# Fitting a nanobody to an acidic face of a ferredoxin

How does a protein grip a surface crowded with negative charge? Carboxylates are well solvated, so a binder that covers them must replace their water with hydrogen bonds or salt bridges. The ferredoxin component of the alkene monooxygenase system from Pseudomonadota poses this problem, with aspartates and glutamates scattered among a few nonpolar side chains.

The target sequence is: MNLHAPNAEQDDIEYVDVCAVDDLWDGEMDVFDVGEHEVLLVKHEGRFHAYDGICPHQSVSLVEGHLTEDGVLICKAHEWQFSVEGGQGINPANVCLQSFPLKVEGGRVLIGTEPLPKEGEA

The starting nanobody is: EVQLVESGGGLVQAGESLRLSCAASGSISDFRYAGWYRQPPGKQREGVAAIRRDGDIRYAESVKGRFAISKANAKNTVYLQMNSLRPEDTAVYYCKVSYDSKQYWGQGTQVTVSS

Modelled complex:
Amino acid sequence: MNLHAPNAEQDDIEYVDVCAVDDLWDGEMDVFDVGEHEVLLVKHEGRFHAYDGICPHQSVSLVEGHLTEDGVLICKAHEWQFSVEGGQGINPANVCLQSFPLKVEGGRVLIGTEPLPKEGEA
Amino acid sequence: EVQLVESGGGLVQAGESLRLSCAASGSISDFRYAGWYRQPPGKQREGVAAIRRDGDIRYAESVKGRFAISKANAKNTVYLQMNSLRPEDTAVYYCKVSYDSKQYWGQGTQVTVSS
């Protein structure tokens, strides 16, 4: 079985149960301790997204900002903007939020303790 | 660590009012989010009302105009005023707060509305 985390043992991905699916309202976001990370969980249009909760520009939590109806995450400090769909920067466009593994099982939201691979240092 | 204790639930007739209280350990002015959720019999827990630290307030559509959330920082207490109660408001009501990347829940208080 092939998964996007290239490892011979799939059960190496460690998940933390952070909440029930209905514990977050649509259009809301909150942060959770997941392993050694603060992870932002966003519910938008009935779907969940999980990102590093710390704005990549400064050490400000994204949860202190806001989420627009059309799915733009806005950082409080300097109003950096990110698409909730995949975390791609809108302004500035050359930055992307760090994603975390996320799954929903039995009405619970689970977040992986290790971030997904990205080209953050490339 | 935050401890939450709900009170004010009970049995009432439709059209009556109840006021729920959620007493918190520590200062509620530090909570990023404080809110009320409910779990109707046999259903999943659902959001009812919430207040953010910046004062933004949100209500479930089914309770708008009937319920009001508030907080009293000096008393470390979050309130839910429930007016014009209906049988479908019957549920266990839970207080939830978010603080320092953690969420805290009370143990719940039963509200039963008879027709």

All structures and binding effects here are computed, and none is measured. Numbering runs sequentially along each chain, without an antibody scheme. Mutations always refer to the binder, and each design is built on and compared with the best design so far.

## Q103V

What happens when Q103V puts valine in CDR3? Predicted affinity rises. The glutamine hydrogen-bonds to target D30 and the V31 backbone and lies against F32, whereas valine simply rests on D30. Meanwhile, binder R32 gains bonds to target E28 and the M29 backbone, and binder Y33 to target D30. The smaller side chain may let CDR1 settle more closely. V103 is kept.

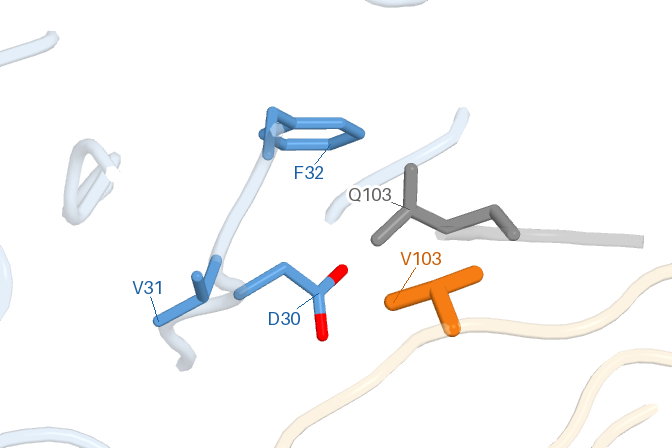
Q103V beside target D30, V31 and F32, with the old side chain gray, the new one orange and target residues blue. These views use one predicted model apiece and draw its polar contacts as dashes; a bond that most other predictions lack is treated as absent in the text.

## D30S + Y99D + D100G

How does the binder respond to D30S + Y99D + D100G? Computed binding goes down sharply, and no reliable pose emerges. Binder D30 in CDR1 and Y99 in CDR3 have no lasting target contacts, and D100 only grazes target E64, so lost contacts explain little. The mutations may disturb loop shape.

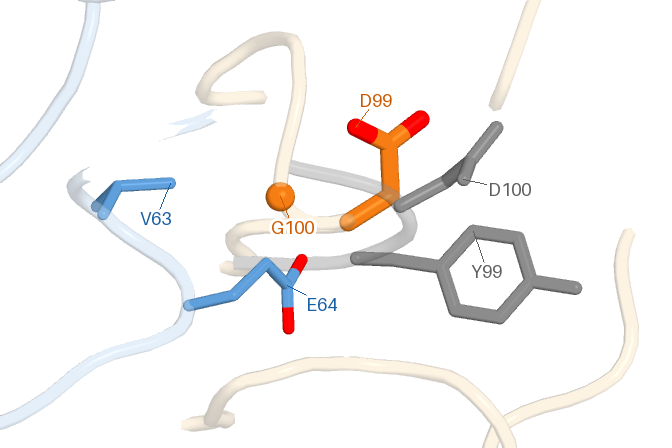
D100G and Y99D near target V63 and E64.

## Y59N + K96R + K102I

What does Y59N + K96R + K102I do? It is predicted to be very harmful, leaving the binder's placement uncertain. In CDR3, K96 bonds to the target D23 backbone and pairs with D30, while K102 pairs with target D33 and E38. Y59 in CDR2 only brushes target W25. Isoleucine cannot form salt bridges and arginine reaches differently from lysine, but the blame cannot be divided.

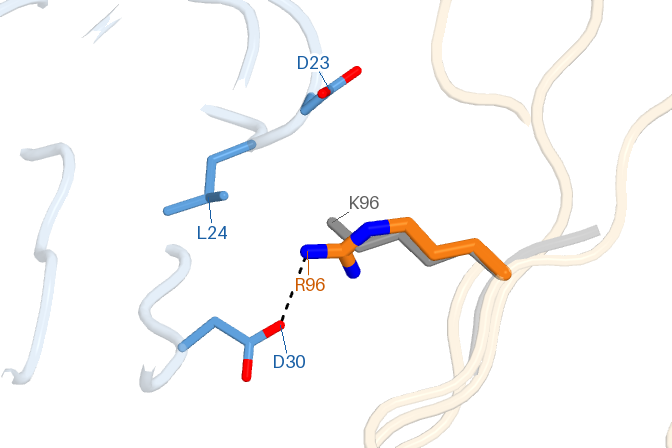
K96R with target D23, L24 and D30.

## Y33T + D56E + S101T

Where does Y33T + D56E + S101T lead? Predicted affinity falls. In CDR1, threonine gives up the tyrosine's hydrogen bond and packing with target D30 and scarcely reaches E28. In CDR3, T101 trades hydrogen bonds to target E64 for contact with V63. Position 56 in CDR2 stays unengaged. The lost polar contacts are a plausible cause.

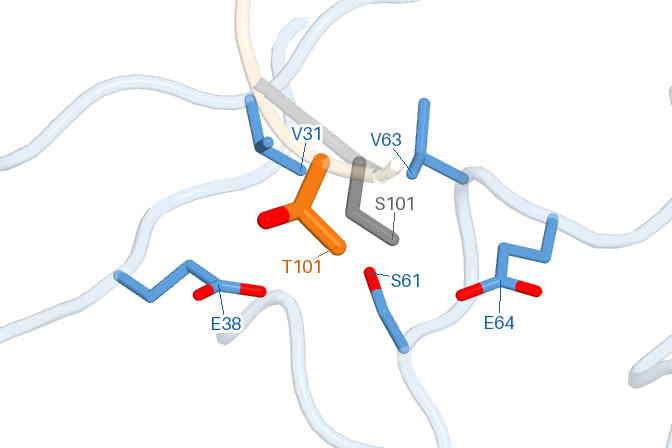
S101T among target V31, E38, S61, V63 and E64.

## Y33K

What comes of Y33K on its own? It is computed to be unfavorable. The lysine replaces tyrosine's contacts at target D30 with salt bridges to E28 and D30 and a bond to the M29 backbone. However, the pose shifts, and binder R32 loses its hold on that same E28 and M29. The neighboring cations appear to compete for partners.

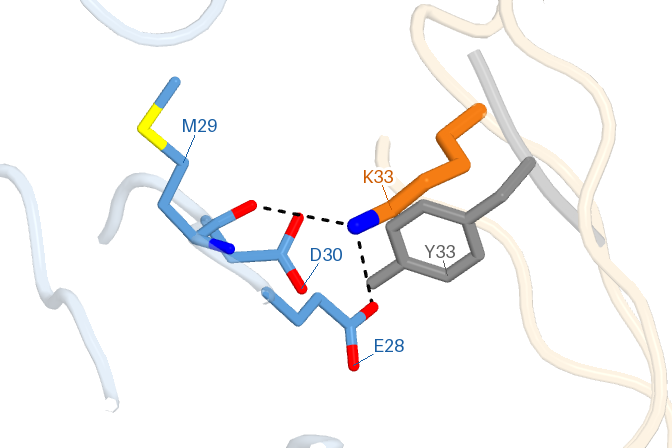
Y33K with target E28, M29 and D30.

## R32Y + Y33K + D56E

And what of R32Y + Y33K + D56E? Computed binding goes up. In a shifted pose, K33 takes over the arginine's bonds to target E28, D30 and the M29 backbone. Y32 lies against target D30, V31 and V63, hydrogen-bonding to D30 and the V31 backbone. E56 only skims target H66. The CDR1 neighbors now seem to divide the work, one supplying charge and the other a ring. All three mutations are carried forward.

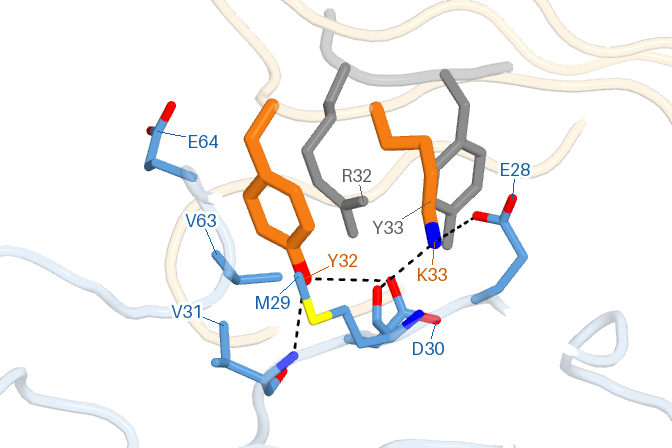
R32Y and Y33K against target E28, M29, D30, V31, V63 and E64.

## Y32R + K33I + S101T

How does Y32R + K33I + S101T fare? Predicted affinity falls steeply. R32 keeps only the packing on target V63, and I33 touches E28 without any way to pair with its charge. T101 loses the serine's hydrogen bonds to target D33 and E38. Polar contacts vanish at every mutated site, so the cost may be shared.

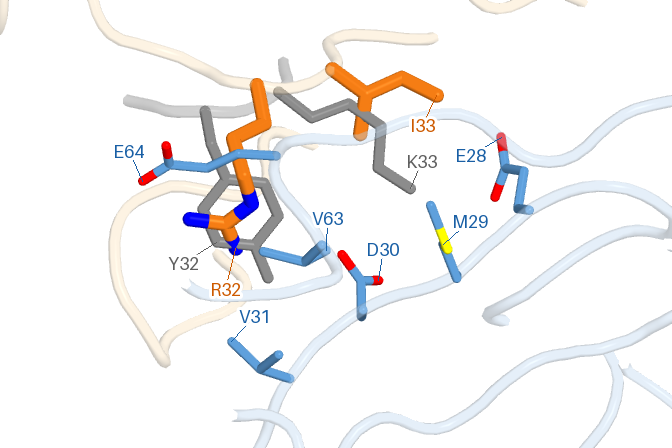
Y32R and K33I near target E28, D30, V31 and V63.

## Y32S

What follows when Y32S keeps a hydroxyl but removes the ring? The change is computed to be strongly unfavorable. Serine loses the contacts with target D30, V31 and V63 and hardly reaches E64, while binder R58 loses its salt bridge to target E28. The ring probably both covers the valines and positions the hydroxyl.

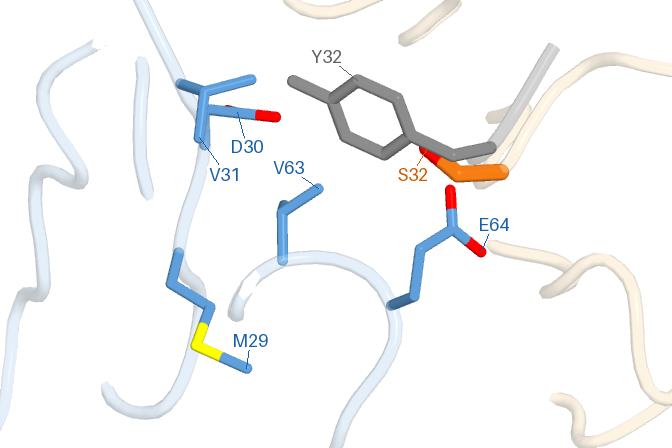
Y32S with target M29, D30, V31, V63 and E64.

## R52Y + S98I + D100N

What is the effect of R52Y + S98I + D100N? Computed binding goes down a long way. R52 in CDR2 bonds to the target backbone at V63, E64 and G65, but tyrosine turns to E28 instead. I98 exchanges serine's hydrogen bond with target D30 for packing on V63, and position 100 stays marginal. The pose moves and binder Y32 loses its hydrogen bonds, suggesting that the replaced residues help hold the binder in register.

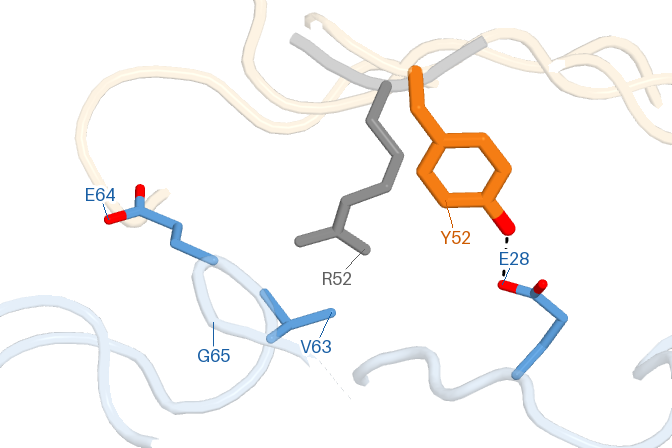
R52Y with target E28, V63, E64 and G65.

## Y32L + R58V + S101R

What does Y32L + R58V + S101R bring? It is predicted to be severely harmful. Leucine touches target V63 and E64 but cannot make tyrosine's hydrogen bonds. V58 in CDR2 still meets target W25, yet loses the arginine's bonds to E28 and the D26 backbone. R101 gains a salt bridge to target E38 and leaves F32 and D33. The new ion pair apparently cannot offset the losses.

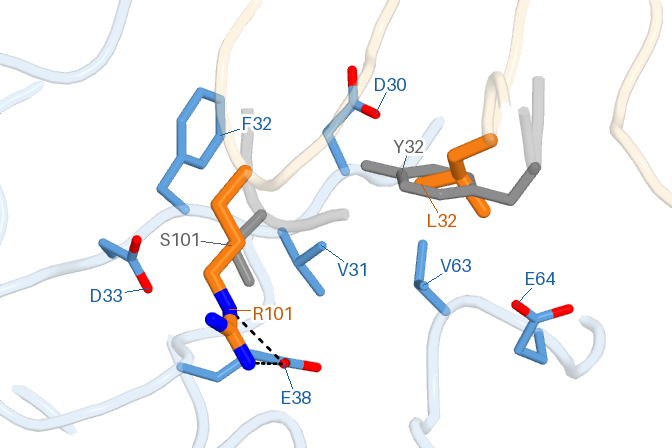
S101R and Y32L with target D30, V31, F32, D33, E38, V63 and E64.

## R53W

What happens with R53W in CDR2? Predicted affinity falls. Tryptophan lies against target E64 and K76 and bonds to the E64 backbone, but the arginine's salt bridge to E64 is gone. Charge pairing seems to be worth more here than added surface.

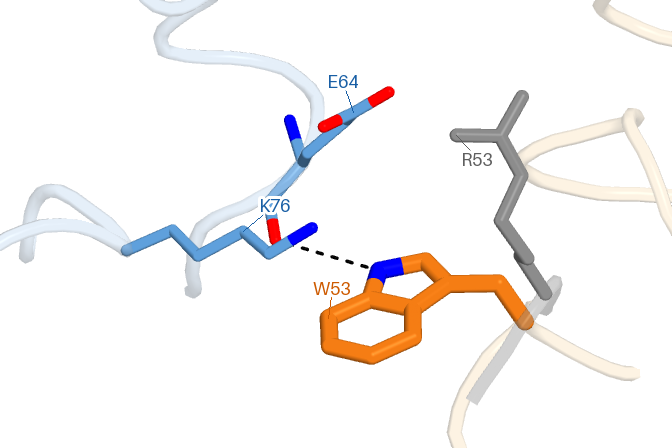
R53W beside target E64 and K76.

## Y32R

How does Y32R behave alone, next to binder K33? Computed binding goes down markedly. Arginine loses the tyrosine's hydrogen bonds and only grazes target V31, V63 and E64. Binder K96 pairs with target E28 as R58 lets go of it. This isolates the tyrosine's predicted value in this setting and shows that more positive charge need not suit an acidic surface.

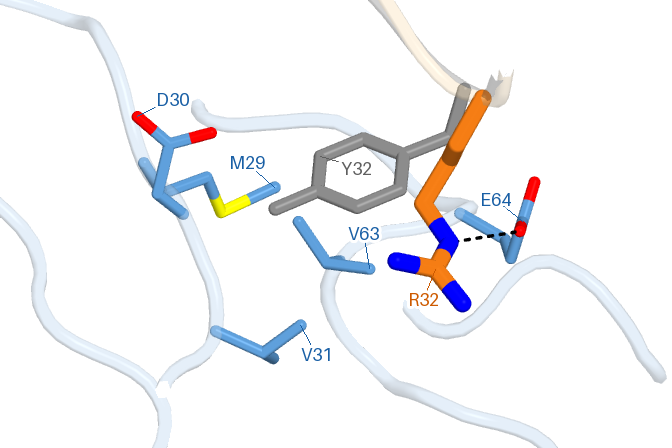
Y32R with target M29, D30, V31, V63 and E64.

## Y99M

What does Y99M do in CDR3? It is predicted to be helpful. Neither side chain holds a steady contact with the target, although binder A60 now rests against target W25. The contacts do not really explain the gain, which may come from loop conformation. M99 is kept.

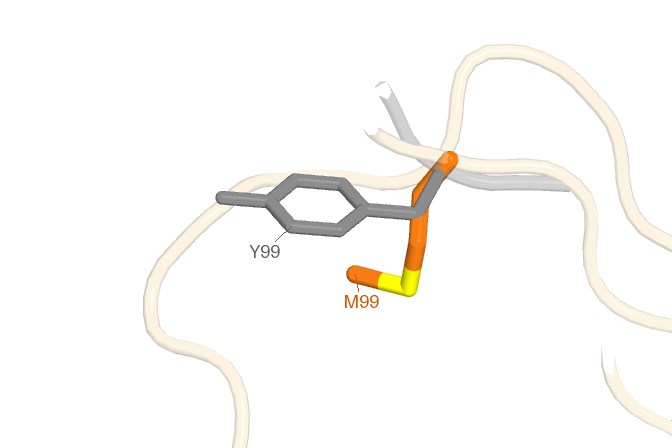
Y99M, with no target residue close enough to draw.

## K33Y + Y59L + V103N

What results from K33Y + Y59L + V103N? The combination is computed to be highly unfavorable. Y33 merely brushes target E28, giving up the lysine's salt bridges and backbone bond, and binder Y32 loses its hydrogen bonds too. N103 keeps contact with target F32 but leaves D30, while position 59 remains peripheral. The weakened grip around target D30 is the likely cause.

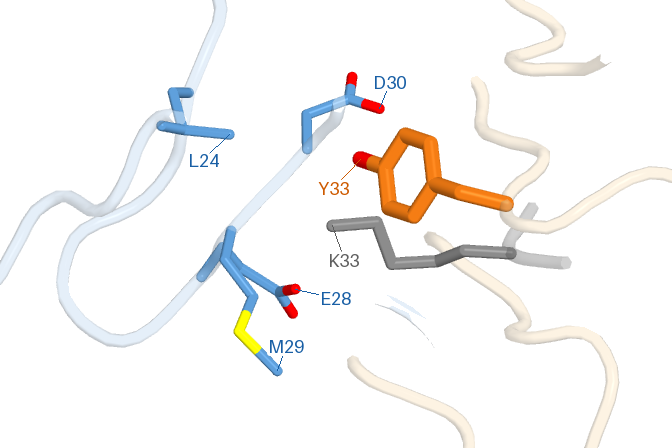
K33Y with target L24, E28, M29 and D30.

## Y59K

What does Y59K do at the edge of CDR2? It is predicted to be harmless, with binding about the same. Lysine, like tyrosine, only skims target W25, and its charge finds no partner. The best design so far retains Y59.

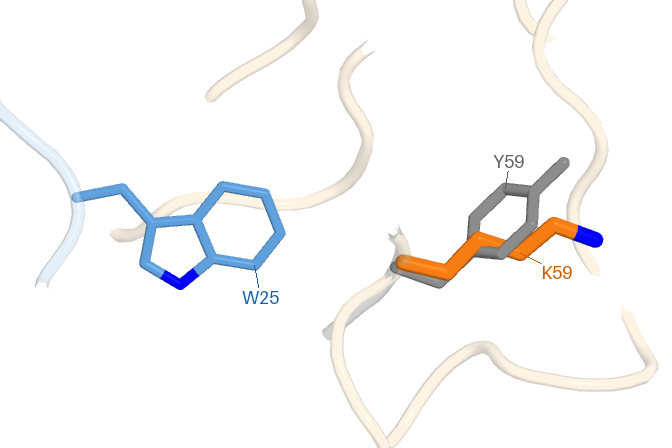
Y59K near target W25.

## Y32R

How does Y32R fare with binder M99 present? Predicted affinity falls, though less steeply than before. Arginine now forms a salt bridge with target D30 and lies against V63 and E64. It still lacks tyrosine's contacts with target V31, and binder R58 again loses target E28. Even a paired charge seems a poorer fit than the phenol ring.

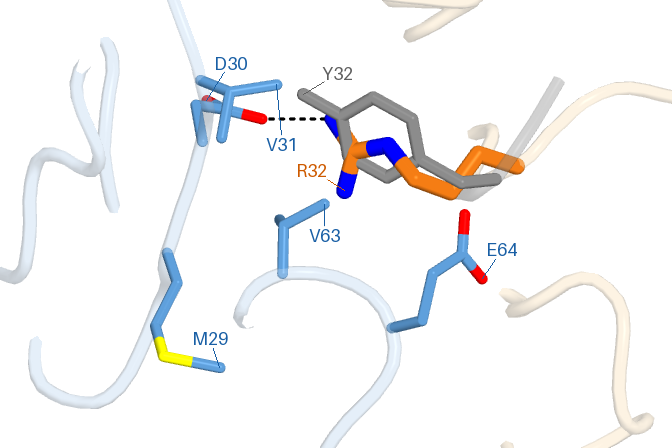
Y32R beside target M29, D30, V31, V63 and E64.

## S101Y

What is the outcome of S101Y in CDR3? Computed binding goes down sharply. Tyrosine keeps a hydrogen bond to target E38 and contact with V31, exchanging F32 for packing on D33 and E38. These contacts hardly explain so large a loss, though bulk pressed against carboxylates may be costly.

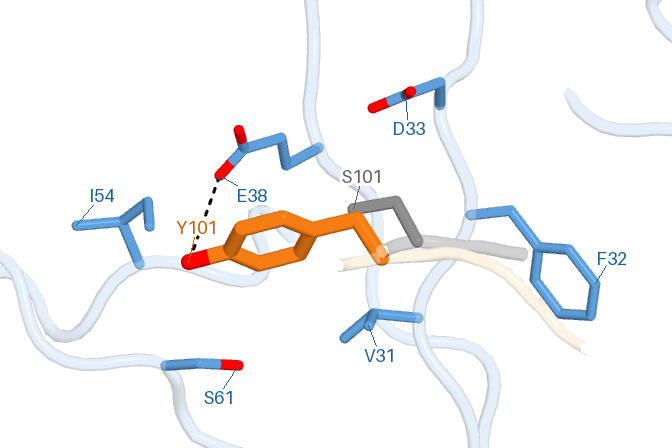
S101Y among target V31, F32, D33, E38, I54 and S61.

## What this target wants

The best design overall carries R32Y + Y33K + D56E + Y99M + Q103V. Its predicted binding is far better than that of the starting nanobody, and its interface is modelled with confidence.

Its sequence is: EVQLVESGGGLVQAGESLRLSCAASGSISDFYKAGWYRQPPGKQREGVAAIRRDGEIRYAESVKGRFAISKANAKNTVYLQMNSLRPEDTAVYYCKVSMDSKVYWGQGTQVTVSS

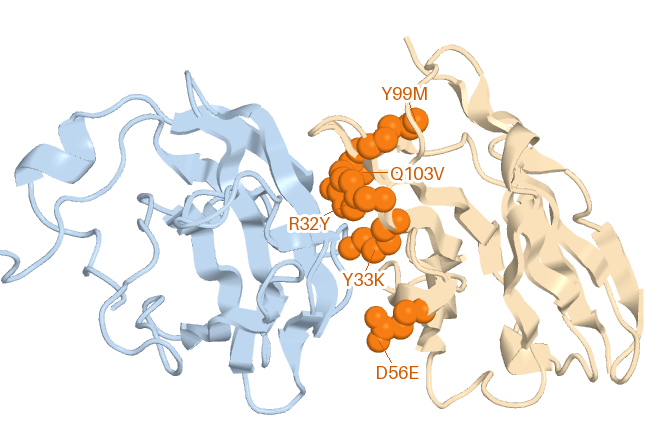
The final complex, with the target pale blue, the binder pale orange and side chains that differ from the start as orange spheres.

The predictions favor an interface centered on target E28 and D30. Binder position 32 does best with tyrosine, which covers target V31 and V63 while hydrogen-bonding. Lysine at 33 supplies charge beside that tyrosine, but is unfavorable beside arginine. Binder K96, S98 and a compact V103 also meet target D30.

Around this center, the predictions favor arginines in CDR2: R52 for the target backbone at V63 and G65, R53 for E64, and R58 for E28 and W25. Of these, only R53 is tested alone. Framework residues Y37, R45, A60 and W105, never mutated, cover target D23 and W25. Position 101 does best with a small serine bonding to target E38, methionine is favored at 99 for unclear reasons, and 59 tolerates lysine.

The changes that the predictions warn against are adjacent cations at binder positions 32 and 33, bulk at 101, and nonpolar replacements for side chains that pair with the target's carboxylates.